A phenylalanine on a strand of the target, the head-to-tail stopper from Micromonospora, lay beneath the second helix of a 70-residue minibinder. The structures and all effects on binding described here were computed, not measured.

Target sequence: MRYPDTVTVLRQTTADEYGNPGSGPHAPAGTWPGFLTGETVFAPPDADVQRGDRLVIGADTYDVEGDPARLRSPSRTVLTRVAVRLRRR

Starting binder: DDDDSTDELKEILEELERQIQILERAIKELSSRSGDSDDAEDRIEILQEFLQELEEAKDEAKEEIDKKKS

Structure prediction before any mutation:
């Protein structure tokens, strides 16, 4: 499967330097090939995208909505589908 | 074994059917909004390849369910 876009994953750190949980900034957590269309990102089955991540694609940043779907068949894992919402600047 | 594995296969099938519907909608939206540009045609072709992969996965799940019925 072809993935024409580059997806940079930003993940919220669990705590800032002072130990405040859930208050850390989003930081780069990896880069994956993907395909953004509408409010959906398709990615390889092993792409590490999680609830609460942000995705940077081109000049835009997206919030991940809900849990990514890990699609499989009886014999293989097929792809990851991520519902996203564009963040306004 | 038979009911547990069949239930898993049905869950796989249901998820694939949901994602196929989402993908079909994405193809229609891209087709209507982007017009006939070369970039849109390339992206539609890629989505159709994803759709084909999901349809093959769905057929595989159906075949496994049919094997368990016999």
């Amino acid at each position: 499967m072809r993935y024409p876009d580059t997806v940079t994953v930003l993940r919220q750190t669990t705590a800032d330097e002072y130990g405040n949980p859930g208050s850390g900034p989003h930081a780069p957590a990896g880069t994956w090939p993907g395909f953004l269309t509408g409010e959906t990102v398709f990615a390889p089955p092993d792409a590490d995208v999680q609830r609460g991540d942000r995705l940077v694609i081109g000049a835009d940043t997206y919030d991940v909505e809900g849990d990514p779907a890990r699609l499989r068949s009886p014999s293989r894992t097929v792809l990851t589908r991520v519902a996203v919402r564009l963040r306004r600047r | 074994d038979d009911d547990d594995s069949t239930d898993e296969l049905k869950e796989i099938l249901e998820e694939l059917e949901r994602q196929i519907q989402i993908l079909e909608r994405a193809i229609k939206e891209l087709s209507s909004r982007s017009g006939d540009s070369d970039d849109a045609e390339d992206r539609i072709e890629i989505l159709q390849e994803f759709l084909q992969e999901l349809e093959e996965a769905k057929d595989e799940a159906k075949e496994e369910i049919d094997k368990k019925k016999s």

That residue, target Phe35, met binder Arg43, Ile46, Leu47 and Phe50. The binder's first helix ran past target Leu71 and Arg72, and both helices reached target Pro74. The starting design was the first baseline.

Round 1 changed Glu15 to Leu in the first helix, where the glutamate had rested against target Leu71. The predicted effect on binding was neutral, and the baseline stayed. Leucine touched the same residue, so a greasier side chain apparently added little.

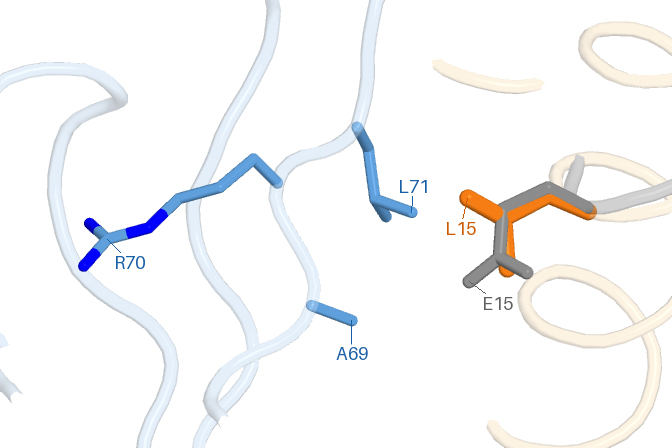
Glu15 to Leu near target Ala69, Arg70 and Leu71, with the old side chain gray, the new one orange and target residues blue. Only one of the repeated predictions is pictured each time, with dashes for its possible hydrogen bonds; the text follows the consensus of the predictions, so the two can differ.

Round 2 combined Ile22 to Val and Leu54 to Lys. Ile22 had grazed target Arg81, while Leu54, in the second helix, lay against target Leu71 and Val78. The pair weakened the predicted interaction and was dropped. Valine reached target Thr40 and Phe42, and lysine shifted to target Leu79. Placing a charge in this hydrophobic patch was a plausible cost.

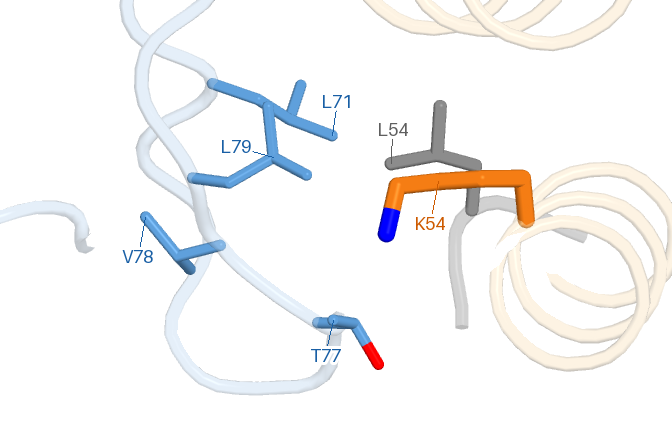
Leu54 to Lys, with target Leu71, Val78 and Leu79.

Round 3 changed Asp42 to Glu at a second-helix position without steady target contact. Predicted binding was preserved, and the baseline stood. The longer acid only brushed target Arg2, probably too lightly to matter.

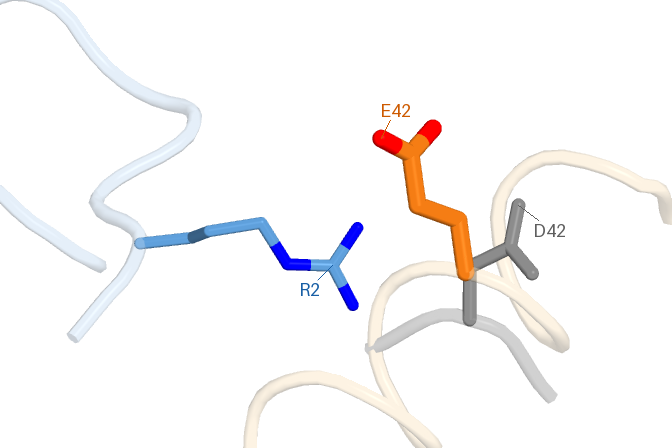
Asp42 to Glu beside target Arg2.

Round 4 paired Ile12 to Met with Glu49 to Gln. Ile12 had touched target Arg72 and Ser73, and Glu49 had formed a salt bridge with target Arg2. The modelled binder was neither more nor less potent, and neither replacement was kept. Methionine extended to target Pro74, but the salt bridges from binder Glu49 and Glu8 disappeared, suggesting that they were dispensable or offset.

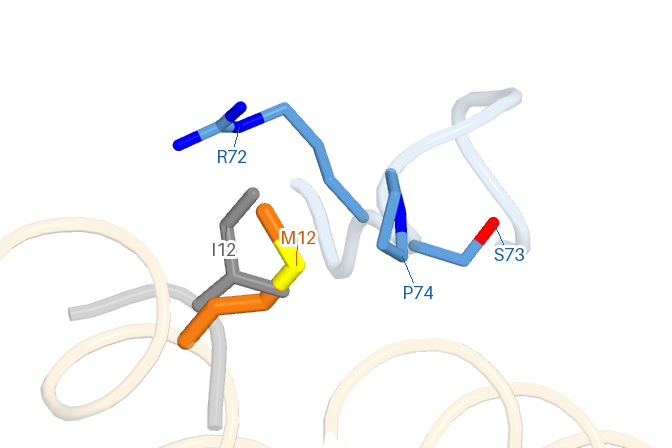
Ile12 to Met, with target Arg72, Ser73 and Pro74.

Round 5 tried Gln19 to Leu, Ile46 to Trp and Glu64 to Ile. On the target, Gln19 had touched Leu71 and hydrogen-bonded to Arg81, Ile46 had contacted Arg2, Pro4 and Phe35, and Glu64 had met Pro74. Carrying all three, the binder was predicted to be weaker than the baseline, which remained. Leu19 gave up the hydrogen bond, Ile64 kept its contact, and Trp46 spread onto target Met1 and Tyr3. Binder Arg43 lost its bond to the target backbone, so the bulky ring may have displaced its neighbors.

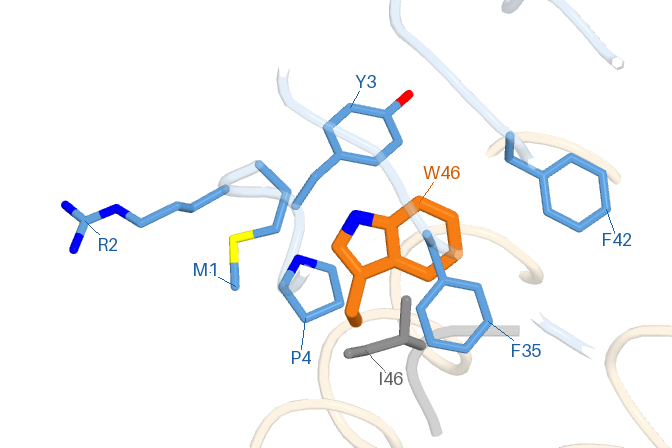
Ile46 to Trp, with target Met1, Arg2, Tyr3, Pro4 and Phe35.

Round 6 revisited Ile12 to Met, beside target Arg72 and Ser73, together with Ile46 to Leu, over target Arg2, Pro4 and Phe35. With these in the sequence, computed affinity was essentially unchanged, and the baseline held. Methionine again reached target Pro74. Leucine kept isoleucine's partners, as might be expected from a side chain of equal size.

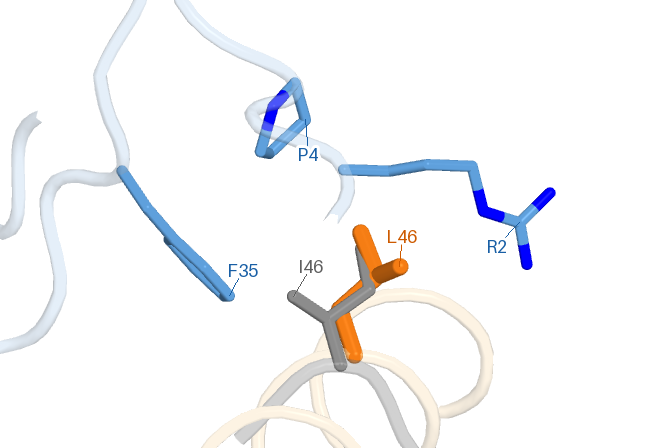
Ile46 to Leu, with target Arg2, Pro4 and Phe35.

Round 7 brought Glu8 to Tyr, Glu45 to Ala and Ala61 to Ser. The glutamates had formed salt bridges with target Arg72 and Arg2, respectively, and Ala61 had touched target Pro74. The modelled effect was neutral, so the set was left behind. Tyrosine hydrogen-bonded to Arg72, Ala45 lost contact, and serine stayed against the proline. Neither salt bridge appeared essential.

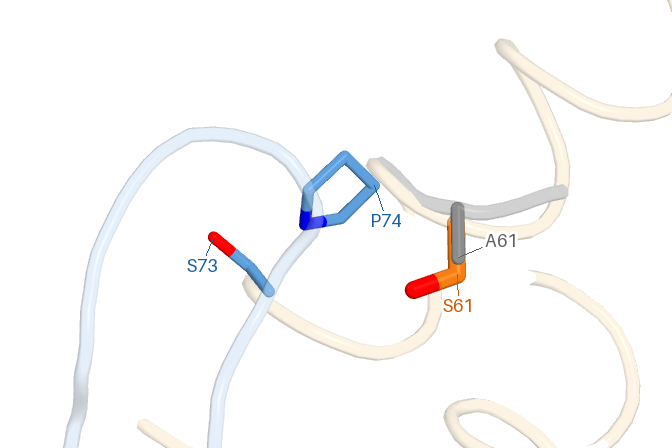
Ala61 to Ser beside target Ser73 and Pro74.

Round 8 combined Leu47 to Tyr, over target Phe35, with Ala57 to Thr, against target Ser73. Together they weakened the predicted interaction and were discarded. Tyrosine added target Thr37 and threonine added target Val78, but binder Leu54 lost Val78 and binder Gln19 lost its hydrogen bond. The larger side chains may have crowded out existing contacts.

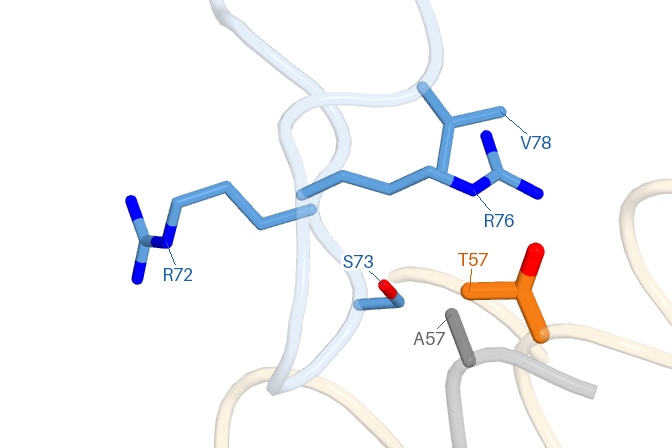
Ala57 to Thr, with target Ser73, Arg76 and Val78.

Round 9 paired Leu16 to Lys with Glu53 to Thr. Leu16 had grazed target Arg72, while Glu53 had touched target Met1 and formed a salt bridge with target Arg76. Predicted binding diminished, and the baseline was retained. Lysine bonded to the backbone of Arg72, and threonine kept only Met1. Losing the salt bridge, or adding positive charge near an arginine, could have been responsible.

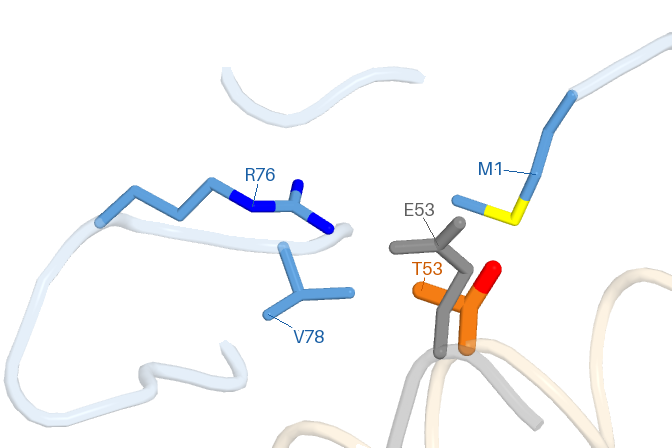
Glu53 to Thr, with target Met1, Arg76 and Val78.

Round 10 tried Leu16 to Val, Leu30 to Met and Glu49 to Ser. Leu16 had brushed target Arg72, Leu30 had no steady contact, and Glu49 had paired with target Arg2. Modelled potency stayed about level, and none was adopted. Val16 still grazed Arg72, Met30 skimmed target Thr37, and Ser49 lost contact. Binder Asp42 picked up a salt bridge to Arg2, perhaps compensating.

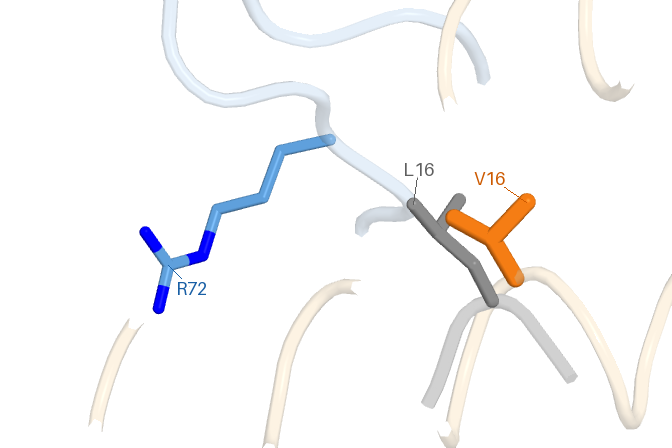
Leu16 to Val beside target Arg72.

Round 11 changed Asp4 to Phe in the binder's N-terminal loop, which had no steady target contact at that position. This binder was predicted to be stronger and became the baseline. The ring settled against target Arg72 and Pro74, both of which offer surfaces that suit aromatic side chains. That packing apparently outweighed the loss of binder Glu8's salt bridge.

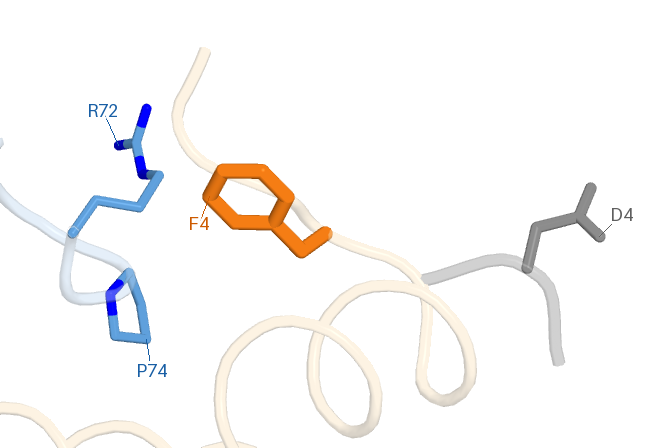
Asp4 to Phe beside target Arg72 and Pro74, with the old binder laid onto the new pose.

Round 12 made Ile46 to His, Leu47 to Trp and Glu53 to Gln. The first two had covered target Phe35, and Glu53 had paired with target Arg76. Computed affinity was much lower, and the baseline stayed. Histidine left Phe35, tryptophan extended to target Thr37, and glutamine reduced the salt bridge to a hydrogen bond. Poorer packing and the lost charge may both have contributed.

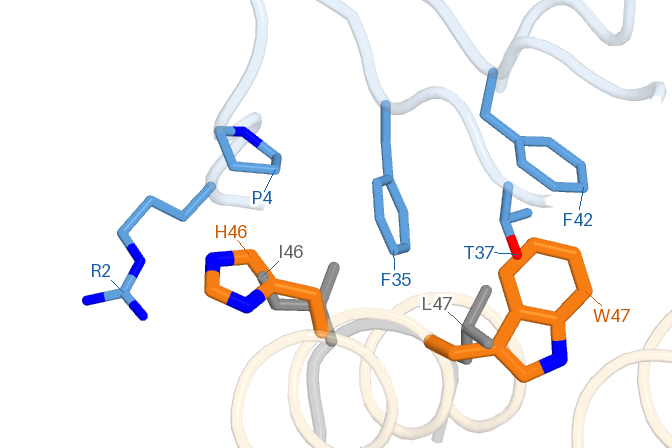
Ile46 to His and Leu47 to Trp, with target Arg2, Pro4, Phe35 and Thr37.

Round 13 combined Asp42 to Glu, Leu47 to Tyr and Glu60 to Arg. Asp42 now grazed target Arg2, Leu47 lay on target Phe35, and Glu60 hydrogen-bonded to target Ser73 and Ser75. The predicted effect was strongly unfavorable, and the set was dropped. Glu42 changed little and Tyr47 again reached target Thr37, while Arg60 retained only a contact with target Pro74. The lost hydrogen bonds were a likely cost, though the tyrosine could have shared the blame.

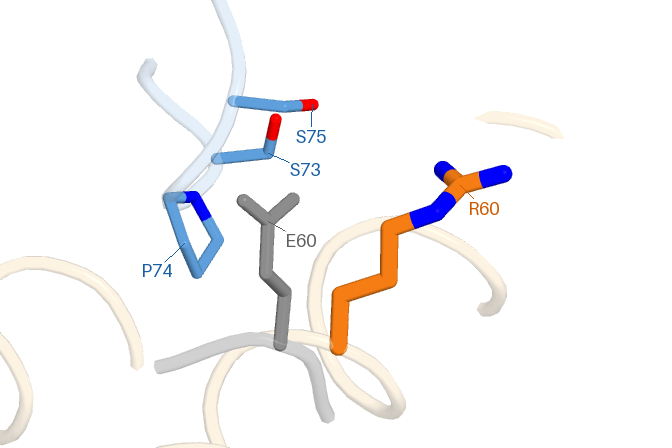
Glu60 to Arg, with target Ser73, Pro74 and Ser75.

Round 14 changed Ala61 to Ile, against target Pro74. This weakened the modelled interaction, so alanine stayed. Isoleucine still touched the proline, but binder Leu9 lost it, and binder Glu60 lost its bond to the backbone of target Ser75. The space was probably too tight for isoleucine.

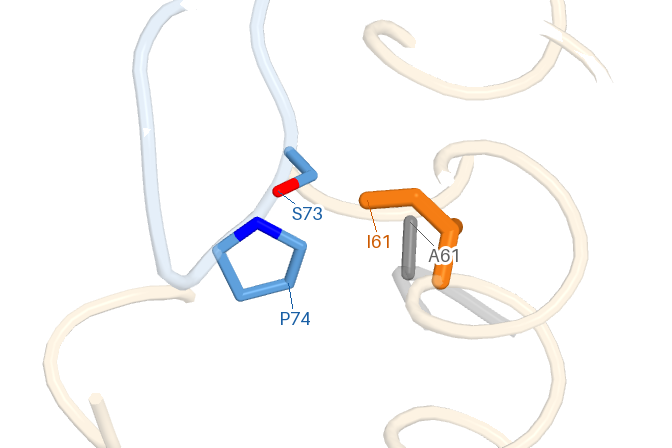
Ala61 to Ile beside target Ser73 and Pro74.

Round 15 paired Glu49 to Ile with Phe50 to Tyr. Glu49 had paired with target Arg2, and Phe50 had nestled among target Met1, Tyr3, Phe35 and Phe42. Predicted binding was greatly enhanced, and this became the baseline. Tyrosine kept those contacts, added target Leu79 and hydrogen-bonded to the backbone of Arg2, whereas isoleucine only grazed Met1. A hydroxyl anchoring an already packed ring was the likelier explanation, although neither replacement was tested alone.

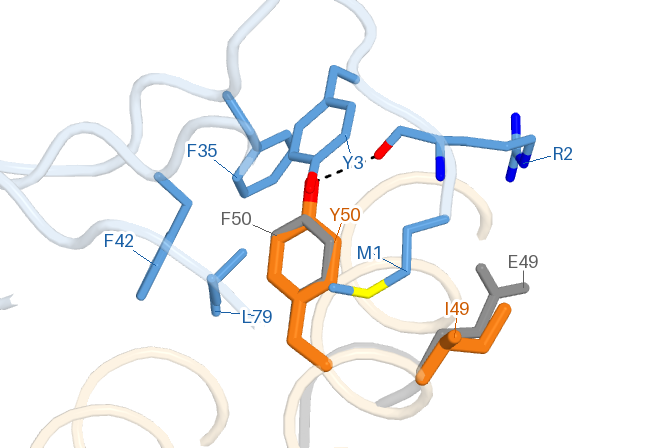
Phe50 to Tyr and Glu49 to Ile, with target Met1, Arg2, Tyr3, Phe35, Phe42 and Leu79.

Round 16 tried Glu15 to Lys, Tyr50 to Arg and Glu60 to Arg. Glu15 had touched target Leu71, Tyr50 had filled the pocket by target Phe35, and Glu60 had held the loop around target Ser75. These rendered the binder far less potent in the prediction and were rejected. No reliable bound arrangement emerged, so contacts could not explain the result. Adding positive charges opposite an arginine-rich surface while removing the ring was a plausible cause.

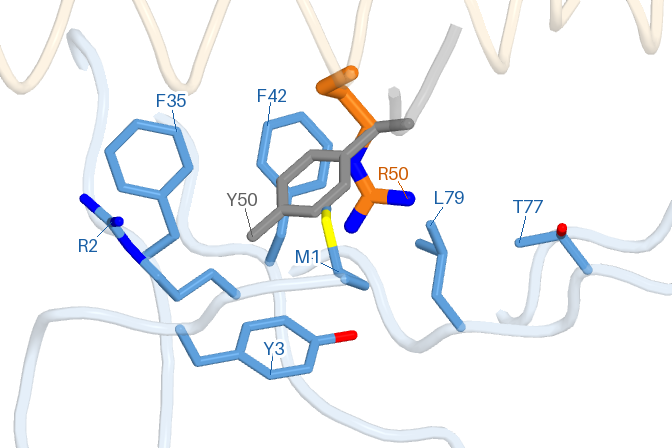
Tyr50 to Arg, with target Met1, Arg2, Tyr3, Phe35 and Phe42.

Round 17 combined Gln19 to Ser, Ile46 to Leu and Ala61 to Thr. On the target, Gln19 had touched Leu71, Ile46 had met Arg2, Pro4 and Phe35, and Ala61 had met Pro74. Carrying these, the binder was expected to be stronger, and all three were kept. Leu46 retained the same partners, and Thr61 lightly brushed the stretch around Pro74. Ser19 hydrogen-bonded to target Arg81, and binder Glu15 gained a salt bridge there. These polar contacts may have helped, but no single replacement could be credited.

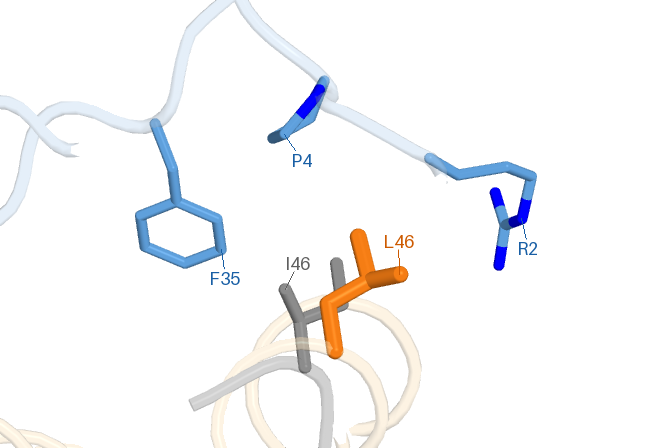
Ile46 to Leu, with target Arg2, Pro4 and Phe35.

The best design carried the replacements from rounds 11, 15 and 17. Its interface was modelled with confidence, and its predicted binding was far better than that of the start.

Final binder: DDDFSTDELKEILEELERSIQILERAIKELSSRSGDSDDAEDRIELLQIYLQELEEAKDETKEEIDKKKS

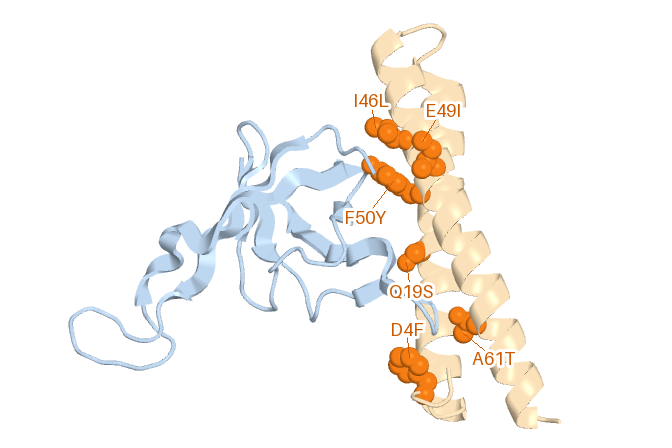
The final complex, with the target pale blue, the binder pale orange and side chains that differ from the start as orange spheres.

For this target, the predictions favored an aromatic ring at binder position 4, against target Arg72 and Pro74, and tyrosine at 50, packed by target Phe35 and bonded to the backbone of target Arg2. They favored medium aliphatic side chains at binder 46 and 47 over target Phe35, and at 54 over target Leu71 and Val78. The preferred polar contacts joined binder Glu60 to target Ser73 and Ser75, binder Glu53 to target Arg76, and binder Glu15 and Ser19 to target Arg81. The acids at binder 8, 45 and 49 appeared expendable.

The predictions disfavored isoleucine at binder 61, where alanine, serine and threonine were accommodated. On evidence from combined replacements only, they also argued against rings at 46 or 47, enlarging Ala57, removing the charge at 53, and placing positive charge at 16, 50, 54 or 60.